Changes to an antibody Fv against a Lacticaseibacillus DUF1659 domain-containing protein

Target sequence: MSRNITSQTIVYTLTDPENEAFKQVRRMNNVDPDAKDEELLAIGQAFAKLYPNAALTSTVLQQQAAIVA

Starting Fv, with heavy and light chains each numbered sequentially: VH: QVQLVQSGAEVKKPGASVKVSCRASGYTFTNSDISWVRQAPGQGLEWMGWIDPADGGADYSQKLQGRVTMTTDTSTNTVYMELRTLQSDDTAVYYCARPSPSSGVIGGIGGMDVWGQGTTVTVSS VL: DVVMTQSPLSLPVTLGQPASISCRSSQSFPEYLARMGLNWFQQGPGQSPRRLIYKASNRASGVPDRFSGSGSGTDFTLKISRVEAEDVGVYYCMQGTPVSATFGGGTKVEIK

A model of the two together, with the target as the first chain:
Amino acid sequence: MSRNITSQTIVYTLTDPENEAFKQVRRMNNVDPDAKDEELLAIGQAFAKLYPNAALTSTVLQQQAAIVA
Amino acid sequence: QVQLVQSGAEVKKPGASVKVSCRASGYTFTNSDISWVRQAPGQGLEWMGWIDPADGGADYSQKLQGRVTMTTDTSTNTVYMELRTLQSDDTAVYYCARPSPSSGVIGGIGGMDVWGQGTTVTVSS
Amino acid sequence: DVVMTQSPLSLPVTLGQPASISCRSSQSFPEYLARMGLNWFQQGPGQSPRRLIYKASNRASGVPDRFSGSGSGTDFTLKISRVEAEDVGVYYCMQGTPVSATFGGGTKVEIK
Repeated sequence: MSRNITSQTIVYTLTDPENEAFKQVRRMNNVDPDAKDEELLAIGQAFAKLYPNAALTSTVLQQQAAIVA
Repeated sequence: QVQLVQSGAEVKKPGASVKVSCRASGYTFTNSDISWVRQAPGQGLEWMGWIDPADGGADYSQKLQGRVTMTTDTSTNTVYMELRTLQSDDTAVYYCARPSPSSGVIGGIGGMDVWGQGTTVTVSS
Repeated sequence: DVVMTQSPLSLPVTLGQPASISCRSSQSFPEYLARMGLNWFQQGPGQSPRRLIYKASNRASGVPDRFSGSGSGTDFTLKISRVEAEDVGVYYCMQGTPVSATFGGGTKVEIK
């Protein structure tokens, strides 16, 4: 038996420790099933740099998989 | 096979609105964003925005923010793009497009792999 | 706003010869994002666009190996090693980010 990943979505959360009202949650579909964790984190860090003082505070990978005999 | 099929041509007067549909088939609708791109006659491509069908989250181009709204109907696998307060320079072919699920990139950042056939919108007095 | 500037705007080439198209961003993005979001598209006469290159250098499925992309930072290049008749059309670069996308102005490739 094996699990075949059929889709992946990543969710990045950005916050600003000096501005409690700032929160950006970005859901991105079509994540490459072969993407490495460090690559996914690097994209999240690059996303945070689009905002002054933002920090990447959460990175969640959501997977759907079929179980195949 | 993956297909995006758009609604037919529209002729509008200045100040009116247009709502263009894009029906998806051949894949799980909620697994991919849908982008909208337009092209005025003889001009280049202009990104309008994208929508995530899973939660209805959308981002719009700064130029069109406030005039454009994108929505989805997951029961019919259809995305809608509505452009309000039309002017003559909104005359264009409007395309919907989505990235390939196997493109090796993340969602809308990775562009638009499958394109609809285009919908001509003409705005004239 | 980000502006993507392509050069040349018009590129007449002799059949079988190489072609090179430049794309430059007016804004610096973090390096991973700059390359991850750099795409090239081809639009033949009367056709919908199709994606040629994603992640700056990866060929999309079904794209011939005579097409290649390169570059980093703000400067990117699309090359066609040997232009064929079916390569006529307009080529666009596009920079995507998590919240937006911007096309270049296009480069018209034609056989002279």

Nothing here is measured: the complexes are predicted, and effects on binding are computed from those models.

1. Heavy Ile106Arg + light Pro98Ala makes a far poorer predicted binder than the starting design. Heavy Ile106, in CDR-H3, lies against target Ile10, Met28, Val31 and Ile43, while light Pro98, in CDR-L3, touches target Met28 and Phe47. The mutant cannot be placed reliably. A charge among nonpolar side chains could be costly, as could losing the proline ring, but the pairing hides which matters.

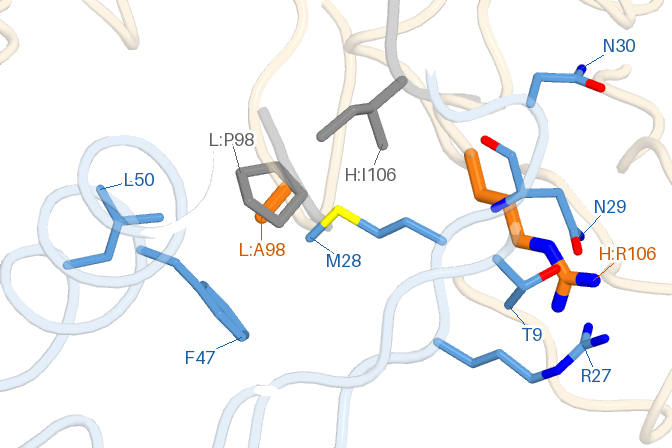
Heavy Ile106Arg + light Pro98Ala is laid onto the earlier pose near target Met28 and Phe47, with old side chains gray, new ones orange and target residues blue. Here and below, any dashes link polar atoms that lie close in one sampled model; a bond that most other predictions lack is treated as absent in the text.

2. Heavy Pro99Arg + heavy Ile106Asn leaves predicted binding about level, so the starting sequence remains the working design. Heavy Asn106 only grazes target Val31, Asp32 and Ile43, and heavy Arg99 brushes target Asn30 as proline did. New packing, including heavy Val105 against target Glu39 and light Thr97 against target Leu50, may make up for the isoleucine.

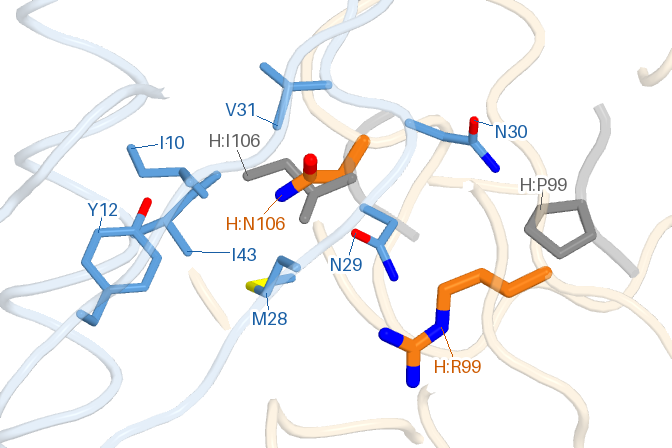
Heavy Pro99Arg + heavy Ile106Asn is shown with target Ile10, Met28, Asn30, Val31 and Ile43.

3. Heavy Asp33Phe + heavy Gly107His is computed to be unfavorable. In CDR-H1, heavy Asp33 hydrogen-bonds to target Asn29, whereas phenylalanine has no polar group to offer and merely skims target Arg27. Heavy His107 still bonds to the backbone of target Asn29, but heavy Ser32 loses its bond to target Asn30. Disturbing this polar network may explain the loss.

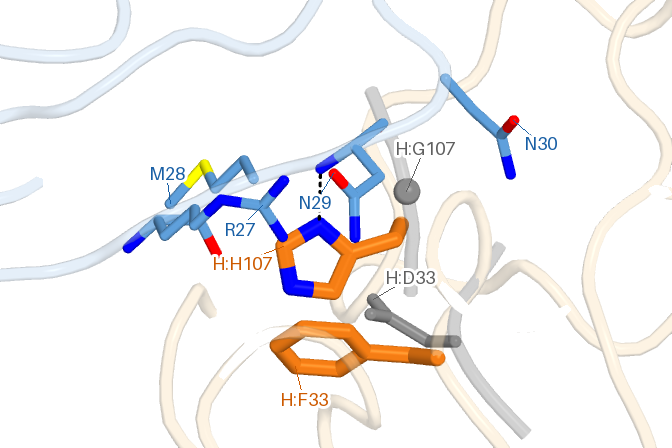
Heavy Asp33Phe + heavy Gly107His appears beside target Arg27, Asn29 and Asn30.

4. With heavy Asp52Gln + light Pro98Tyr, predicted binding is weaker. Heavy Asp52, in CDR-H2, forms a salt bridge with target Arg27 and a hydrogen bond to target Asn29. Neutral glutamine cannot keep the charge pairing, and tyrosine may crowd the proline's place by target Met28 and Phe47. No dependable pose emerges, so both explanations are tentative.

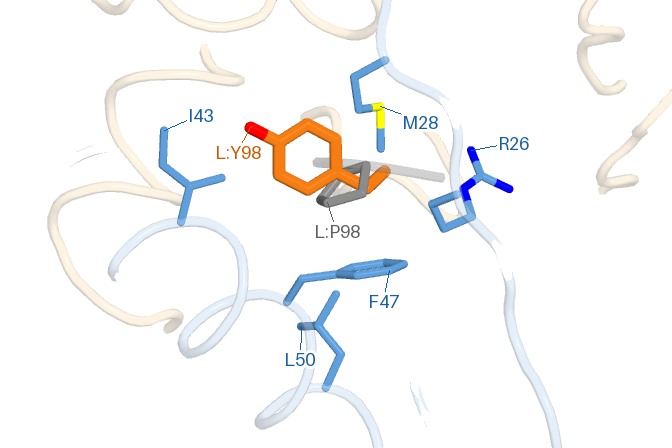
Light Pro98Tyr is drawn with target Met28, Phe47 and Leu50.

5. Light Leu33Phe makes no appreciable difference to predicted binding and is not kept. In CDR-L1, the leucine touches target Leu50, and the larger ring reaches target Ile43, Ala46 and Phe47 as well. Meanwhile heavy Ile106 loses touch with target Val31, and heavy Gly107 moves its backbone bond from target Asn29 to Asn30. Wider packing need not mean a better design.

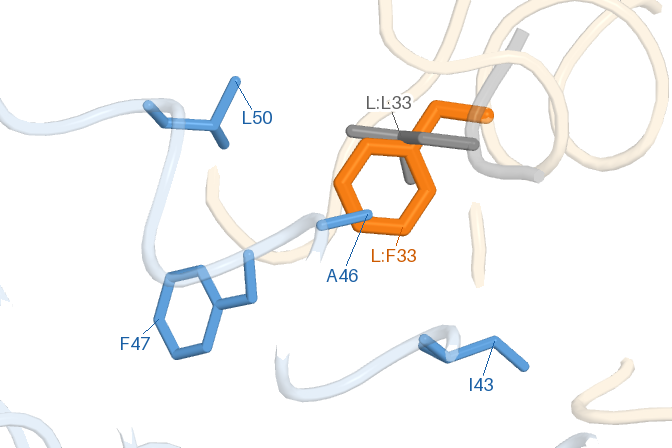
Light Leu33Phe is shown against target Ile43, Ala46, Phe47 and Leu50.

6. Light Tyr32Asn is a predicted gain and becomes the working design. The CDR-L1 tyrosine rests on target Glu39 and Ala42, whereas asparagine hydrogen-bonds to the backbone of that alanine. A compact polar group seems to suit this helix surface better than the ring. Heavy Asn31 also gains a bond to target Gln64, which may contribute.

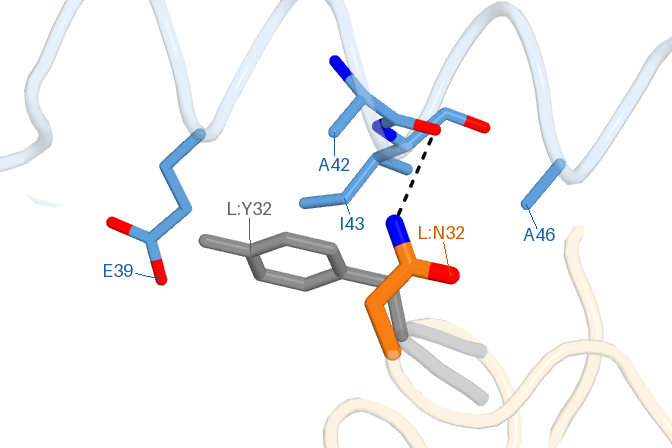
Light Tyr32Asn sits beside target Glu39, Ala42, Ile43 and Ala46.

7. Heavy Gly104Ile + light Pro30Ser gives a predicted loss. Heavy Ile104 packs against target Asn30, where glycine had only grazed target Asp32. In CDR-L1, however, serine gives up the proline's packing on target Ala46 and Lys49. Heavy Asn31 also leaves target Ser7, and heavy Ile109 leaves target Met28, so the added contact apparently does not repay the losses.

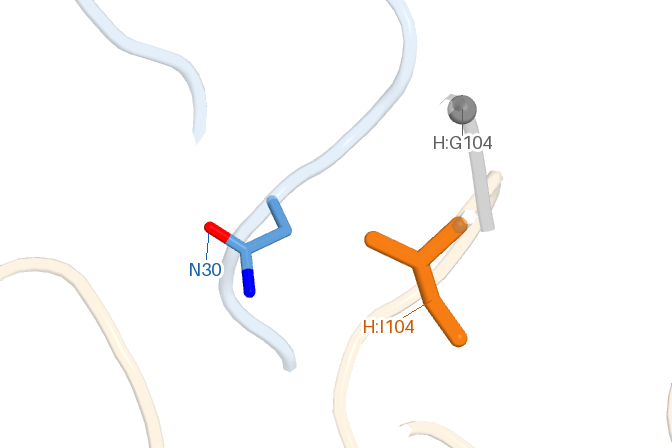
Heavy Gly104Ile is shown near target Asn30, with the old binder laid onto the new pose.

8. Heavy Pro99Ile + heavy Gly107Ala is a poorer predicted binder. In the working design, heavy Pro99 packs against target Asn30, which isoleucine hardly reaches. Heavy Ala107 makes a backbone bond to target Asn29, but heavy Asn31 loses its bonds to target Ser7 and Gln64. Proline and glycine both influence backbone shape, so CDR-H3 may be settling differently.

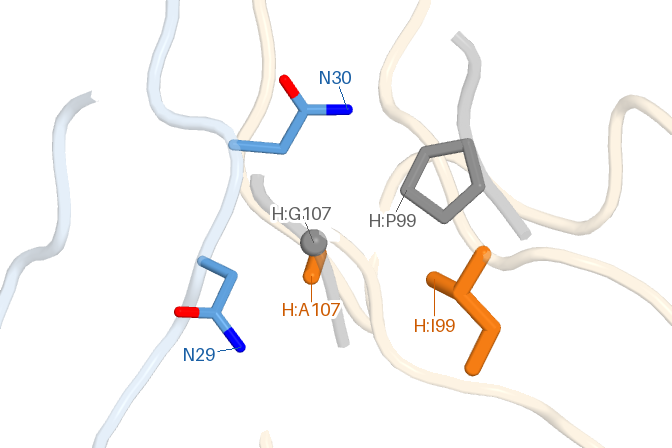
Heavy Pro99Ile + heavy Gly107Ala is drawn with target Asn29 and Asn30.

9. Heavy Asp33Gly + light Phe29Gln is computed to be strongly unfavorable. Heavy Asp33's hydrogen bond to target Asn29 disappears, as does light Phe29's packing on target Leu50, and neither replacement holds a lasting contact. Heavy Asn31 again lets go of target Ser7 and Gln64. A polar and a nonpolar contact vanish together, so their costs cannot be separated.

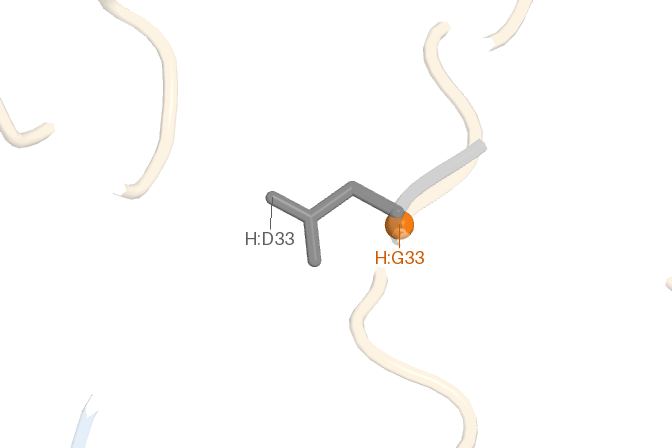
Heavy Asp33Gly is shown with the old binder laid onto the new pose and no target residue close enough to draw.

10. Predicted binding is stronger with heavy Gly108Arg + light Met36Leu, and both changes enter the working design. Glycine scarcely touches target Asn29, while arginine packs on target Met28, although it approaches the like charge of target Arg26. Light Leu36 keeps methionine's contact with target Ile43. Heavy Val105 and Ile109 now pack on that isoleucine too, suggesting that a better-filled nonpolar patch outweighs any repulsion. Neither change can be credited alone.

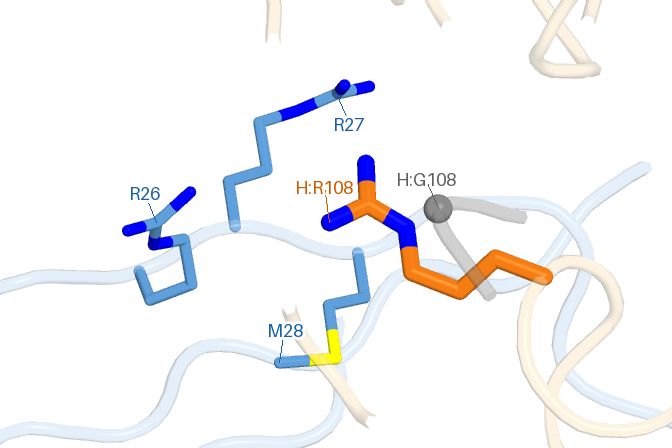
Heavy Gly108Arg appears alongside target Arg26, Arg27 and Met28.

11. Heavy Pro99Thr weakens predicted binding. The backbone hydrogen bond from this position to target Asn30 is lost, and threonine makes only a glancing contact. This single change suggests that proline helps position the base of CDR-H3 here, although its replacement was tolerated alongside another change in mutant 2.

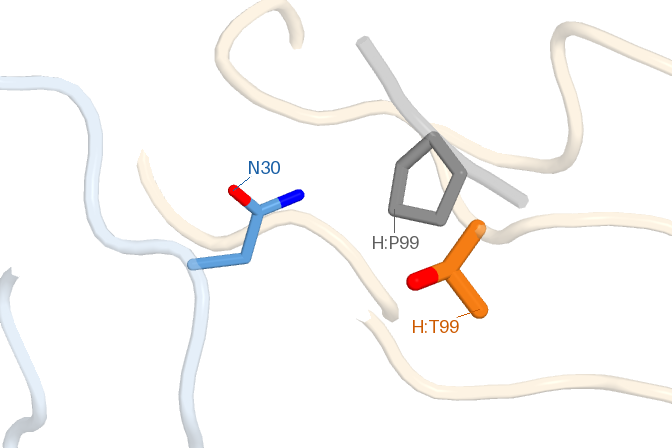
Heavy Pro99Thr is shown next to target Asn30.

12. Light Pro30Asp + light Asn32Asp yields a better predicted binder, and the pair is carried forward. Light Asp30 preserves the packing on target Ala46 and Lys49 and adds a salt bridge to the lysine. Light Asp32 packs on target Ala42, as asparagine does in the preceding design. The charge pair is a plausible cause, though not an isolated one: heavy Asp33 and Arg108 also gain bonds to the backbone of target Asn29 and Arg27, respectively.

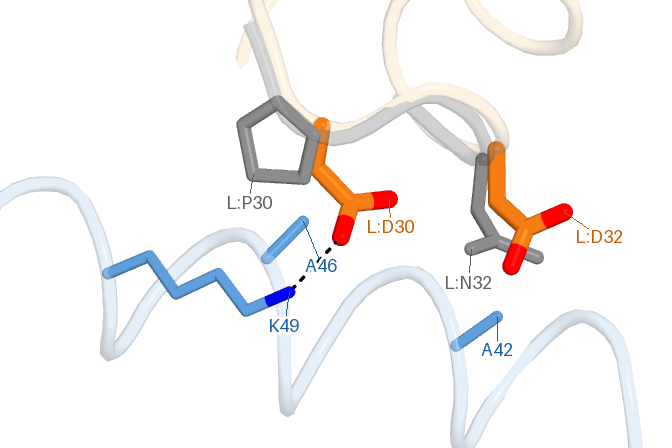
Light Pro30Asp + light Asn32Asp is drawn with target Ala42, Ala46 and Lys49.

13. Heavy Ser32Thr is computed to be roughly neutral, and serine stays. Threonine retains a hydroxyl, yet loses serine's hydrogen bond to target Asn30. Neighboring heavy Asn31 gains a backbone bond to that same residue, so CDR-H1 appears able to trade one polar contact for another.

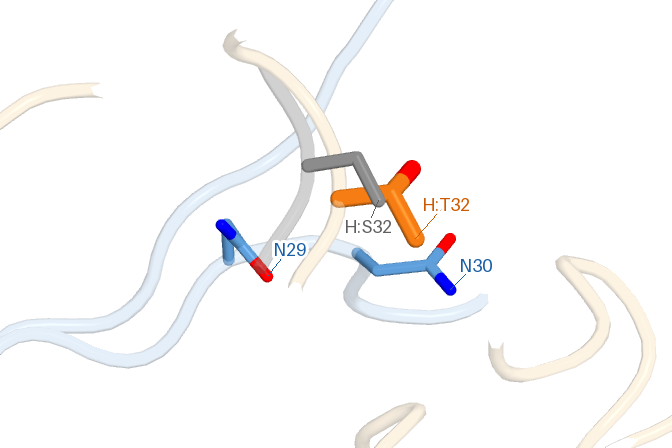
Heavy Ser32Thr lies near target Asn29 and Asn30.

14. Heavy Arg108Ile + light Asp32Leu brings a large predicted loss. Arginine packs on target Met28 and bonds to the backbone of target Arg27, while isoleucine keeps no consistent contact. Light Leu32 adds packing on target Ile43 to that on Ala42, but heavy Asp33 and Ser103 lose hydrogen bonds to the target. Arginine's reach and polar tip may matter more than relief from its charge, though the leucine could also be responsible.

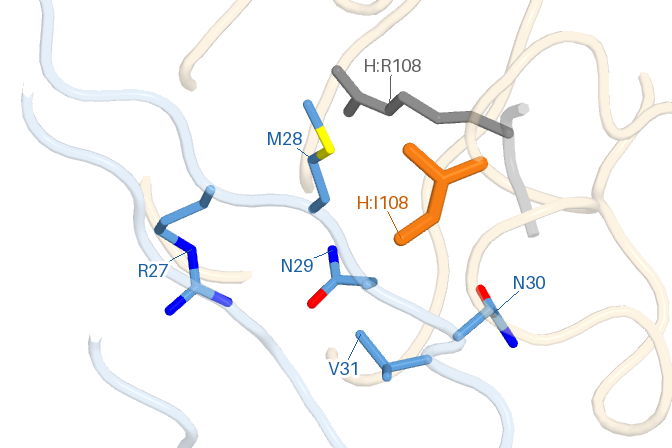
Heavy Arg108Ile is shown with target Arg27, Met28 and Asn29.

15. With heavy Asp33Asn, predicted binding is essentially unchanged, and aspartate is retained. Its close network with target Asn29 and Asn30 shrinks to a bond from the new residue's backbone to target Asn29. Heavy Ser100 gains a bond to target Asn30 as heavy Ser32 loses one. The negative charge thus seems dispensable when a similar polar side chain takes its place.

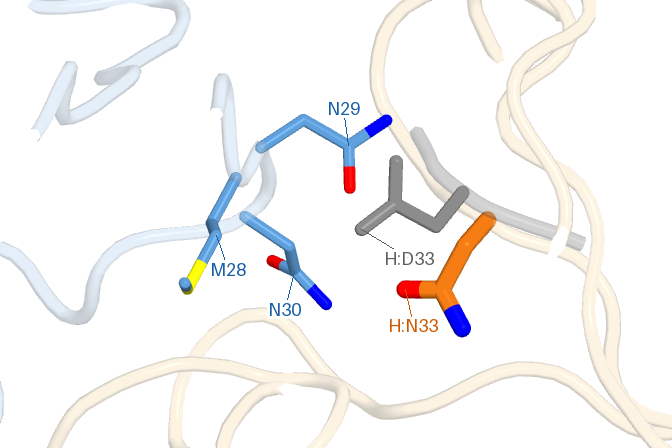
Heavy Asp33Asn is drawn beside target Met28, Asn29 and Asn30.

16. Heavy Ile109Ala makes predicted binding much weaker. Isoleucine packs on target Ile43, which alanine no longer reliably reaches. The backbone bonds from heavy Ser103 and Gly104 to target Asp32 disappear too. As the only change, this shows that the side chain matters in the model, probably both covering the nonpolar patch and bracing CDR-H3.

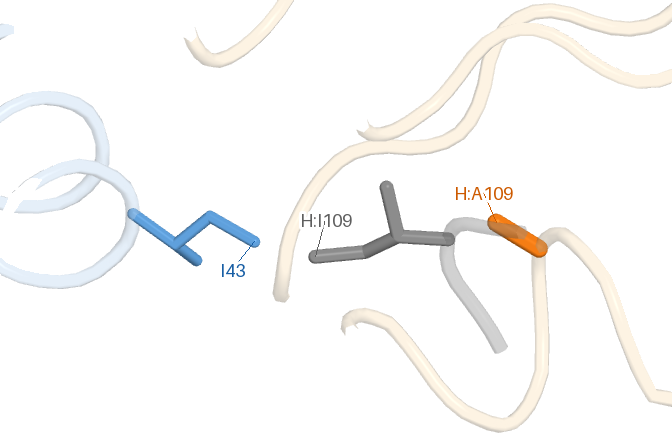
Heavy Ile109Ala is shown facing target Ile43.

17. Heavy Pro99Tyr + heavy Pro101Ile is a far poorer predicted binder. Heavy Tyr99 replaces packing on target Asn30 with a bond from its backbone, and heavy Ile101 packs there instead of skimming target Asp32 and Pro33. Heavy Asp33 loses part of its hold on target Asn29, and heavy Asn31 its packing on target Ser7. These exchanges hardly explain so large a drop, but removing both prolines may loosen the loop.

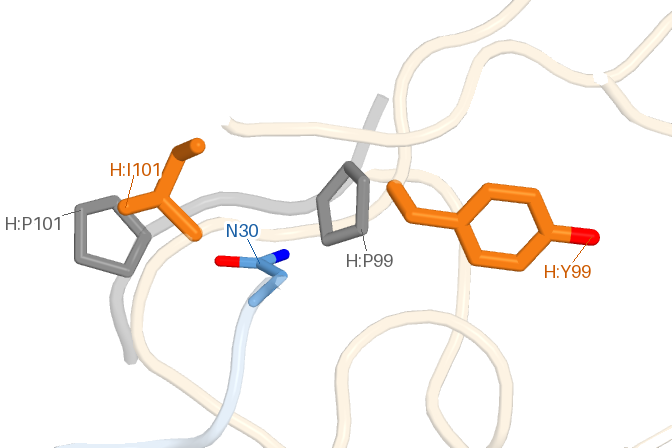
Heavy Pro99Tyr + heavy Pro101Ile appears with target Asn30.

The best design is mutant 12, a far better predicted binder than the start, with a confidently modelled interface. Relative to the start, it carries heavy Gly108Arg + light Pro30Asp + light Tyr32Asp + light Met36Leu.

Final sequence: VH: QVQLVQSGAEVKKPGASVKVSCRASGYTFTNSDISWVRQAPGQGLEWMGWIDPADGGADYSQKLQGRVTMTTDTSTNTVYMELRTLQSDDTAVYYCARPSPSSGVIGRIGGMDVWGQGTTVTVSS VL: DVVMTQSPLSLPVTLGQPASISCRSSQSFDEDLARLGLNWFQQGPGQSPRRLIYKASNRASGVPDRFSGSGSGTDFTLKISRVEAEDVGVYYCMQGTPVSATFGGGTKVEIK

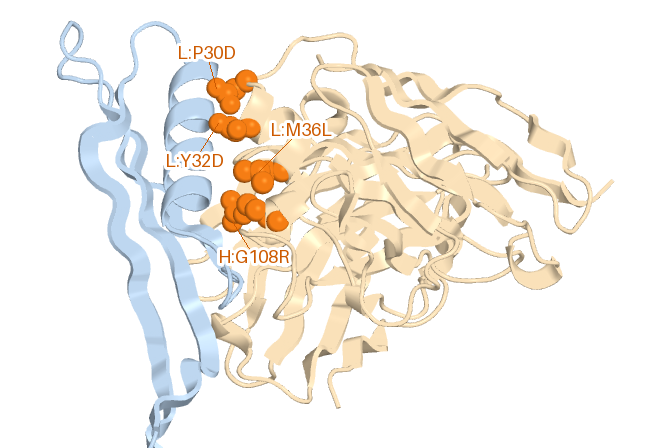
The whole final complex is shown with the target pale blue, the binder pale orange and side chains that differ from the start as orange spheres.

The predictions favor nonpolar cover over target Met28, Ile43 and Phe47, supplied by heavy Val105, Ile106 and Ile109 and light Leu36, Pro98 and Val99. The evidence is clearest for heavy Ile109. Heavy position 106 tolerates asparagine in one pairing, and extra bulk at light position 33 brings no predicted benefit.

Around this patch, the favored designs match the target's polar groups. Heavy Asp52, heavy Asp59 and light Asp30 pair with target Arg27, Arg26 and Lys49, respectively, and light Lys55 pairs with target Glu39. Small polar side chains suit heavy position 33, by target Asn29, and light position 32, by target Ala42. Heavy Arg108 offers length and hydrogen bonding along the target strand, despite the nearby positive charge.

The predictions argue against shortening heavy Ile109 to alanine or putting threonine in place of heavy Pro99. With less certainty, since the changes came in pairs, they also discourage replacing light Pro98, burying a charge at heavy position 106, and stripping the polar group from heavy positions 33 or 108.